Mutating a nanobody against a Bacteroidota lipoprotein

The target was a lipoprotein from Bacteroidota, or possibly one domain of it: MSRIILLAFILVSCNAAKPQATINPQQLAEVVLGKGLQEFYNESQTHILFVQQAAAYPNQPIKFLIIEKASGKALFEKSFRPGYVKWLNNNTIEYEDLPGIARQNEGNYIKTWTIPPAAQAH

The starting binder was a nanobody, numbered sequentially like the target: QVQLQESGGGLVQAGSSLRLACAATGSTSRIRYTGWYRQAPGKQRGMVAIISRDGNTAYADSVKGRFTISRDNAKNTVYLQMNSLKPEDTATYYCHAAVFRSVGGGLYTIDYWGQGTQVTVSS

Predicted starting complex, target first:
């Protein structure tokens, strides 16, 4: 006759210490770029694109800033005349930086930025 | 290159005040923001207060209303006024600066750190 042995698994909570964020990314972005920012996470939610509100007048420059969420490190800051700025994929920003004066070779204004390895910070 | 030198730490009683100073030398015109971090034994280094070139500030929740960050641009010095000190404020306090670096057509930041100054708050 088979004896059924019920093994009870005791779940032990191992939350011995709270995670400590080095800095809140939204606080850093507001310190650097001011209030009223739009924010856009990459797909993995490891990085945040912060963008200033569109200016009241056309073709005025605004800024964007990318912050790594876990470290709170500001990775890249750019002033540009939107166009636009967006995540192209999980690691790459695409942005259109329009000139102040029109040029004949339109479409050369699209640029990319890719998240660097942490070692490139130095 | 930026060099950061902290001063003003010490041993004080709870309820006391201290003023930390961080003097910056070198290519200081490229500093985007600067501030103070602290690290207690067994804990990660965390933000205490930061100030941008434009004068915008942010504080850790645990120090709001007690600590004030300020800057003297003529001296390239950032101060942390620490009032109503508590034993839980005991830590090594590090000055930090994020500096512009132009790479690949944009501006990246590089972190510079001071050597740290000890603040000890006894009961």
């Amino acid at each position: 006759m088979s004896r059924i042995i019920l093994l009870a698994f005791i779940l032990v909570s191992c939350n011995a210490a709270k995670p400590q964020a080095t800095i809140n990314p939204q606080q850093l972005a507001e310190v650097v770029l001011g209030k009223g920012l739009q924010e856009f996470y990459n797909e993995s939610q490891t990085h945040i694109l912060f963008v200033q509100q569109a200016a009241a007048y056309p073709n005025q420059p605004i800024k964007f800033l990318i912050i790594e969420k876990a470290s709170g490190k500001a990775l890249f800051e750019k002033s540009f005349r939107p166009g636009y700025v967006k995540w192209l994929n999980n690691n790459t920003i695409e942005y259109e930086d329009l000139p102040g004066i029109a040029r004949q070779n339109e479409g050369n204004y699209i640029k990319t930025w890719t998240i660097p390895p942490a070692a490139q910070a130095h | 290159q930026v060099q950061l030198q902290e001063s003003g730490g010490g041993l004080v009683q709870a309820g006391s005040s201290l003023r930390l100073a961080c003097a910056a030398t070198g290519s200081t015109s490229r500093i985007r923001y600067t501030g103070w971090y602290r690290q207690a034994p067994g804990k990660q280094r965390g933000m205490v207060a930061i100030i941008s070139r434009d004068g915008n500030t942010a504080y850790a929740d645990s120090v709001k209303g007690r600590f004030t960050i300020s800057r003297d641009n003529a001296k390239n010095t950032v101060y942390l006024q620490m009032n109503s000190l508590k034993p839980e404020d005991t830590a090594t306090y590090y000055c930090h600066a994020a500096v512009f670096r132009s790479v690949g057509g944009g501006l990246y930041t590089i972190d510079y750190w001071g050597q740290g100054t000890q603040v000890t708050v006894s009961s």

All structures and binding outcomes here were computed, not measured.

The first trial changed the binder's Asn56 to Phe and Phe100 to Tyr. Asn56, in CDR2, had hydrogen-bonded to the backbone of target Val31, and Phe100, in CDR3, had rested against target Glu77. Predicted binding came out about equal to that of the starting design, which was retained. Phe56 lost the hydrogen bond but covered target Val31 and Gly34, while Tyr100 hydrogen-bonded to Glu77. The gains and losses may have cancelled.

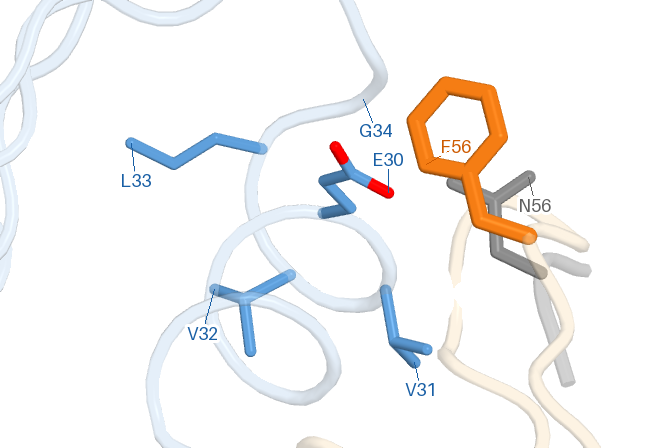
Asn56 to Phe near target Val31 and Gly34, with the old side chain gray, the new one orange and target residues blue. Here and below, any dashes link polar atoms that lie close in one sampled model; the text follows the consensus of the predictions, so the two can differ.

The second trial changed Tyr33 to Phe and Ser102 to Gly. Tyr33, in CDR1, had lain against target Leu28 and Val32, whereas Ser102, in CDR3, had no steady contact. The predicted effect on binding was strongly unfavorable, and both were discarded. No reliable complex emerged, leaving open whether the missing hydroxyl of Tyr33 or a more flexible CDR3 was responsible.

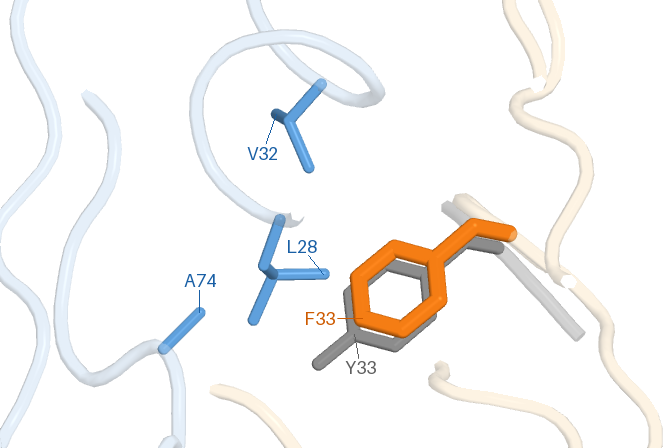
Tyr33 to Phe near target Leu28, Val32 and Ala74.

The third trial changed Ser52 to Asn and Gly106 to Ala. Ser52, in CDR2, had hydrogen-bonded to the backbone of target Val31, and Gly106, in CDR3, had grazed target Phe76. With these mutations, the modelled binder engaged the target better than the starting design, and both were kept. Asn52 preserved the bond, and Ala106 brushed target Leu75, Trp113 and Pro116. The binder's Tyr33 moved from target Val32 to Val31, and its Phe100 reached target Ala74. Alanine may have steadied the loop, though neither mutation was tested alone.

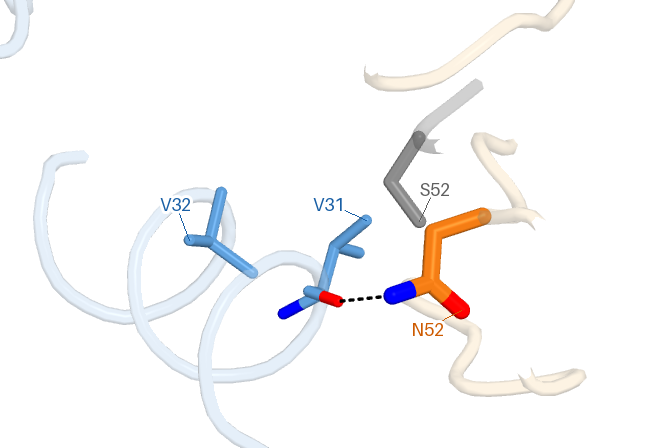
Ser52 to Asn near target Val31 and Val32.

The fourth trial changed Arg32 to Tyr, Ile51 to Val and Asp111 to Gln. Arg32, in CDR1, and Asp111, in CDR3, had formed salt bridges with target Glu77 and Lys73, respectively, while Ile51 had only skimmed target Val31. The complex was expected to be far less stable, and the mutations were dropped. The binder could not be placed with confidence, plausibly because neutral side chains had replaced two charged partners at once.

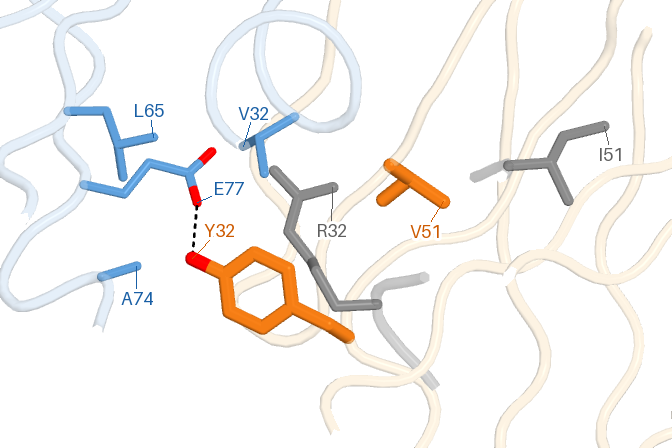
Arg32 to Tyr and Ile51 to Val, with target Val32, Leu65, Ala74 and Glu77.

The fifth trial changed Thr34 to Ser in CDR1 and Tyr108 to Glu in CDR3. Neither residue had a steady contact in the best design so far. Predicted binding came out stronger, and both mutations were carried forward. The new side chains made no steady contact either, although the binder's Ala106 settled against target Pro116 and its Leu107 left target Glu77. These small shifts did not clearly explain the gain.

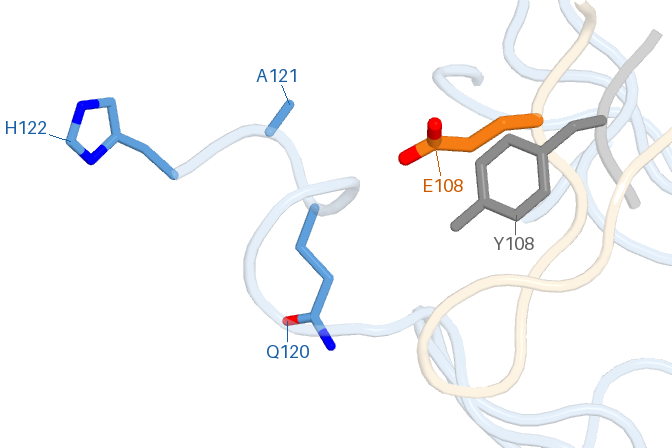
Tyr108 to Glu near target Gln120, Ala121 and His122.

The sixth trial changed Asn56 to Asp, Tyr59 to Phe and Phe100 to Tyr. Asn56 had bonded to target Val31, the backbone of Tyr59 had bonded to target Gln27, and Phe100 had touched target Ala74. The computed effect on binding was strongly unfavorable, so none was kept. The binder shifted, and although Phe59 retained its backbone bond and Tyr100 bonded to target Glu77, Asp56 scarcely reached Val31. Asp was a likely culprit because, unlike Asn, it normally cannot donate a hydrogen bond, and unlike Phe, it brings a charge to this nonpolar spot.

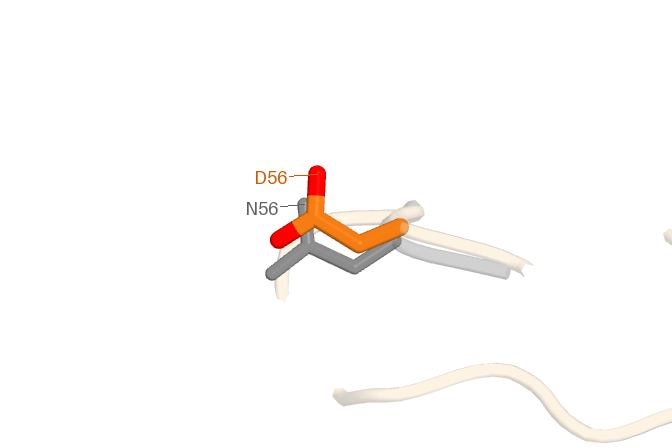
Asn56 to Asp, with the old binder laid onto the new pose and no target residue close enough to draw.

The seventh trial changed Ile50 to Trp and Leu107 to Glu. Ile50, in CDR2, had touched target Val31. Leu107, in CDR3, had lain along target Ala74, Leu75 and Phe76, pairing backbone to backbone with Leu75. The modelled variant engaged the target about as well as the best design so far, which stayed unchanged. Trp50 spread over target Gln27, Leu28 and Val31, perhaps compensating for Glu107, which lost Ala74 and Phe76 but kept the backbone bond.

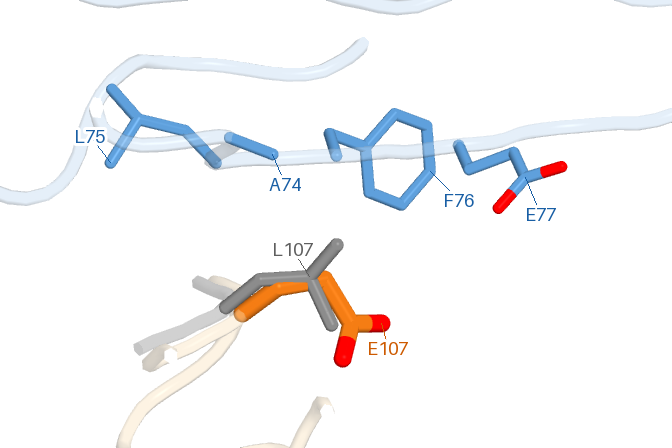
Leu107 to Glu beside target Ala74, Leu75, Phe76 and Glu77.

The eighth trial changed Ile51 to Met, Asn52 to Val and Leu107 to Met. Ile51 had grazed target Val31, Asn52 had bonded to its backbone, and Leu107 had paired with target Leu75. The complex was predicted to be much less stable, and all three were rejected. No dependable binding position was found. Valine cannot make the side-chain hydrogen bond that both Ser52 and Asn52 had supplied, which offered one explanation.

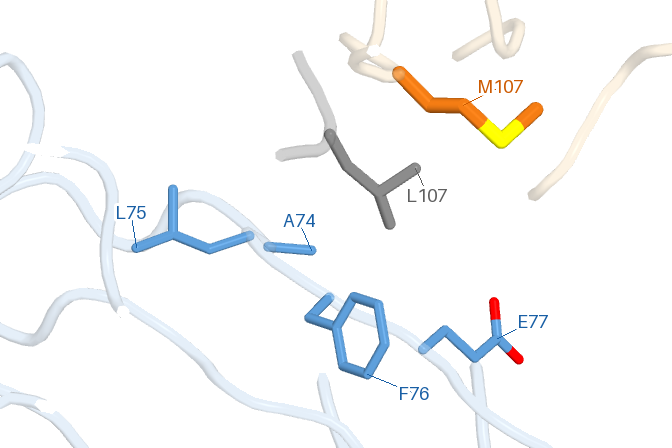
Leu107 to Met, overlaid on the earlier pose beside target Ala74 through Glu77.

The ninth trial changed Phe100 to Arg and Ala106 to Val. These CDR3 residues had rested on target Ala74 and Pro116, respectively. Predicted binding came out far weaker than for the best design so far, and neither was kept. The binder's placement became uncertain. Arginine may have suited a nonpolar contact poorly despite the nearby target Glu77, or the branched valine may have crowded the loop.

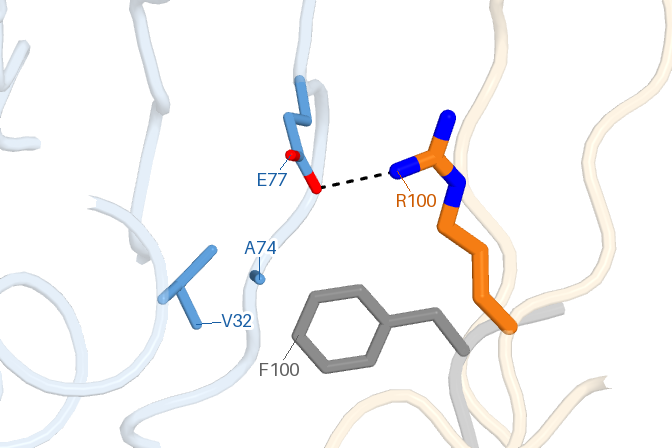
Phe100 to Arg near target Val32, Ala74 and Glu77.

The tenth trial changed Arg32 to Lys, Ala58 to Gln and Ser102 to Pro. Arg32 had formed its salt bridge with target Glu77 close to the like-charged target Lys63. Ala58, in CDR2, had touched target Gln27, and Ser102 had no steady partner. The predicted effect on binding was favorable, and all three were adopted. Lys32 kept the salt bridge, while the longer Gln58 retained Gln27 and hydrogen-bonded to target Glu30. The binder's framework Tyr37 also gained bonds to the backbone of target Ala21 and Thr22. These bonds probably helped, and Pro102, still without a contact, may have stiffened CDR3.

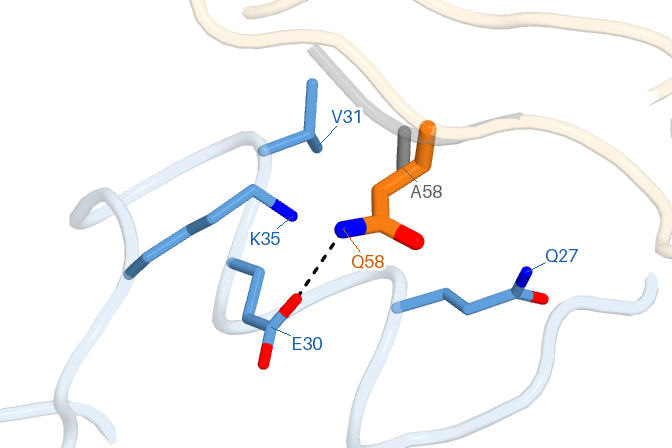
Ala58 to Gln near target Gln27, Glu30, Val31 and Lys35.

The eleventh trial changed Thr57 to Trp and Arg101 to His. Thr57, in CDR2, had only brushed target Val31, and Arg101, in CDR3, had no steady contact. In the model, the target was engaged about as well as by the best design so far, and the pair was set aside. Trp57 lay against target Lys35 and bonded to it through its own backbone, while His101 found no partner. The loss of the binder's Tyr37 bonds may have offset the gain.

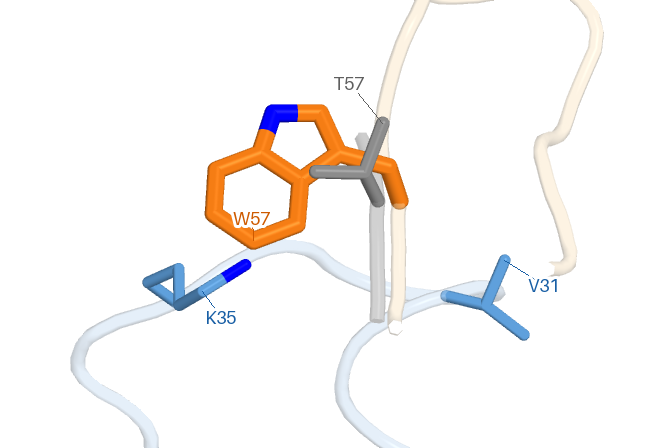
Thr57 to Trp near target Val31 and Lys35.

The twelfth trial changed Ile50 to Ser and Arg101 to Pro. Ile50 had been nestled against target Ile23 and Val31, while Arg101 had no steady partner. The complex was expected to be far less stable, and both were discarded. No trustworthy arrangement emerged. Serine probably offered too little nonpolar surface where Ile and Trp had served, although a proline next to the binder's Pro102 could also have distorted CDR3.

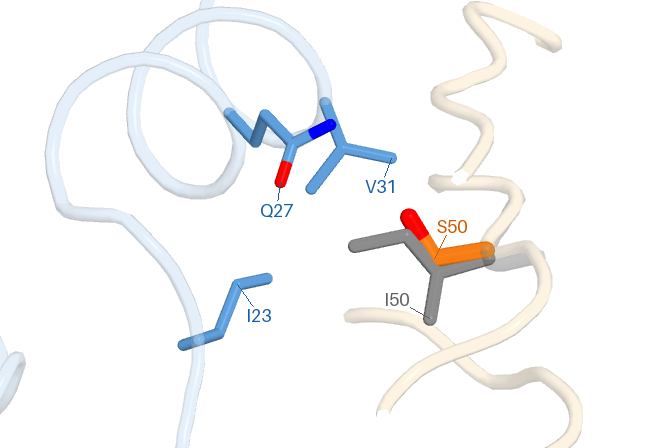
Ile50 to Ser, overlaid on the earlier pose near target Ile23, Gln27 and Val31.

The thirteenth trial changed Asn56 to Asp and Leu107 to Gln. Asn56 had bonded to target Val31 and touched Gly34, and Leu107 had lain against target Leu75 and Phe76. Computed binding came out much weaker, and neither was retained. Both new residues made only glancing contact, losing their hydrogen bonds, and the binder's Tyr37 bonds disappeared too. Asp56 had now let go of Val31 twice, which strengthened the suspicion against it without clearing Gln107.

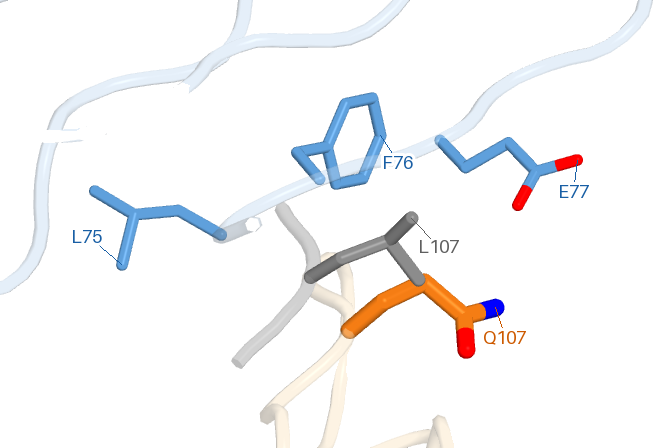
Leu107 to Gln near target Leu75, Phe76 and Glu77, with the old binder laid onto the new pose.

The fourteenth trial changed Asn52 to Tyr, Phe100 to Tyr and Ile110 to Met. Asn52 had bonded to target Val31, Phe100 had touched target Val32 and Ala74, and Ile110, in CDR3, had no steady contact. The predicted effect was strongly unfavorable, and all were dropped. The modelling gave no convincing complex. Since Tyr100 had been tolerated in the first trial, a bulky ring replacing Asn52 seemed the likelier cause.

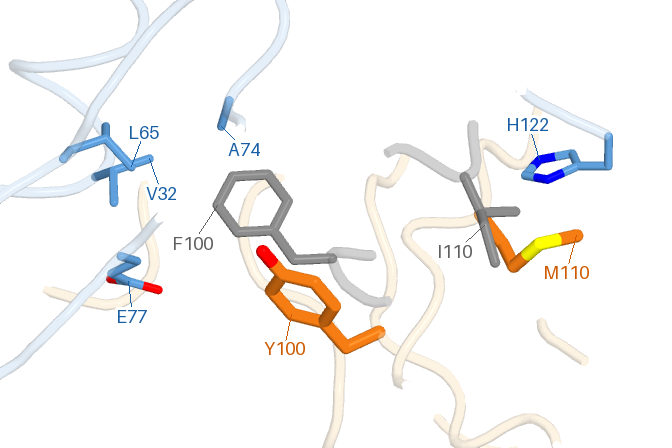
Phe100 to Tyr and Ile110 to Met, overlaid on the earlier pose with target Val32, Ala74, Glu77 and His122.

The fifteenth trial changed Tyr33 to Phe and Asn52 to Tyr. Tyr33 had rested on target Leu28 and Val31, and Asn52 had bonded to the Val31 backbone. The variant was predicted to engage the target far worse than the best design so far and was rejected. Its position could not be established. Each mutation had already appeared in a poor variant, so either could have upset the fit against this target helix.

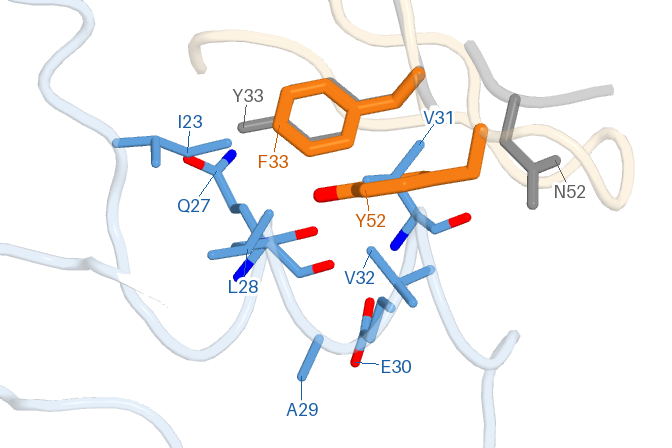
Tyr33 to Phe and Asn52 to Tyr, overlaid on the earlier pose near target Leu28, Val31 and Val32.

The sixteenth trial changed Asn52 to Tyr, Gly105 to Ile and Leu107 to Ser. Asn52 had bonded to target Val31, while the backbones of Gly105 and Leu107 had bonded to target Trp113 and Leu75, respectively. The modelled complex was much less stable, and none was kept. Again the binder had no reliable placement. Tyr52 was a recurring suspect, but Ile105 may have strained CDR3, and Ser107 offered little nonpolar surface.

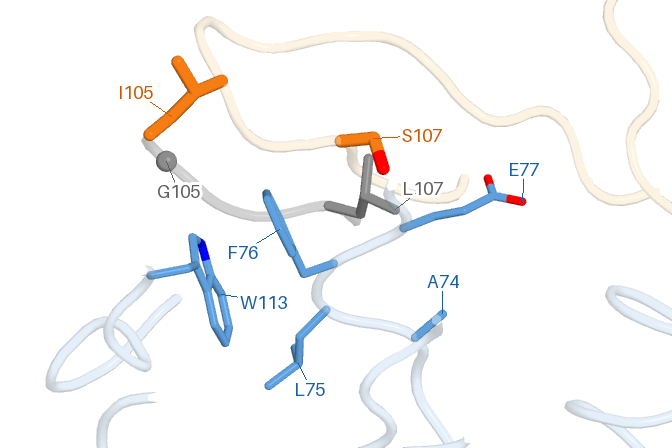
Gly105 to Ile and Leu107 to Ser, overlaid on the earlier pose near target Leu75, Phe76 and Trp113.

The best design overall came from the tenth trial and combined Lys32, Ser34, Asn52, Gln58, Pro102, Ala106 and Glu108. It was predicted to bind far better than the starting design, with a confidently modelled interface. Its sequence was: QVQLQESGGGLVQAGSSLRLACAATGSTSRIKYSGWYRQAPGKQRGMVAIINRDGNTQYADSVKGRFTISRDNAKNTVYLQMNSLKPEDTATYYCHAAVFRPVGGALETIDYWGQGTQVTVSS

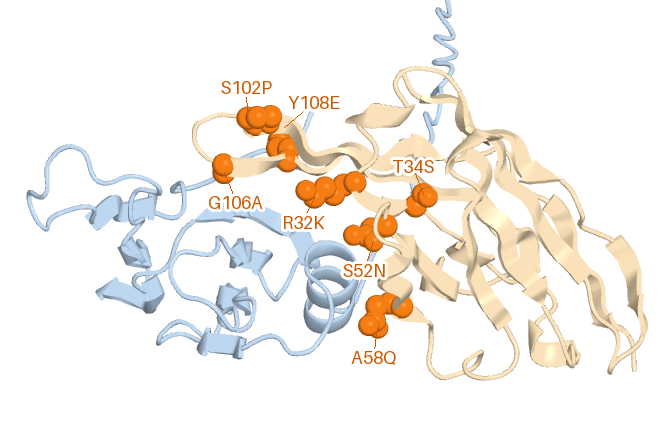
The final complex, with the target pale blue, the binder pale orange and side chains that differ from the start as orange spheres.

The predictions favored a close fit to the target helix around Val31, built from the binder's Tyr33, a sizeable nonpolar residue at 50, small neutral hydrogen-bond donors at 52 and 56, and Gln58 reaching target Glu30. Phe was also tolerated at 56. Along the target strand, they favored a positive charge at binder position 32 for target Glu77, an aromatic ring at 100, small residues at 105 and 106, and Leu107 pairing with target Leu75. The binder's framework Tyr37, Arg45 and Trp113 held the target loop from Pro19 to Thr22.

The predictions argued against Val or Tyr at binder position 52, Asp56, Phe33, Ser50, Arg100 and removing the charges at 32 and 111 together. Because every mutation was tested alongside others, each of these preferences remained an inference.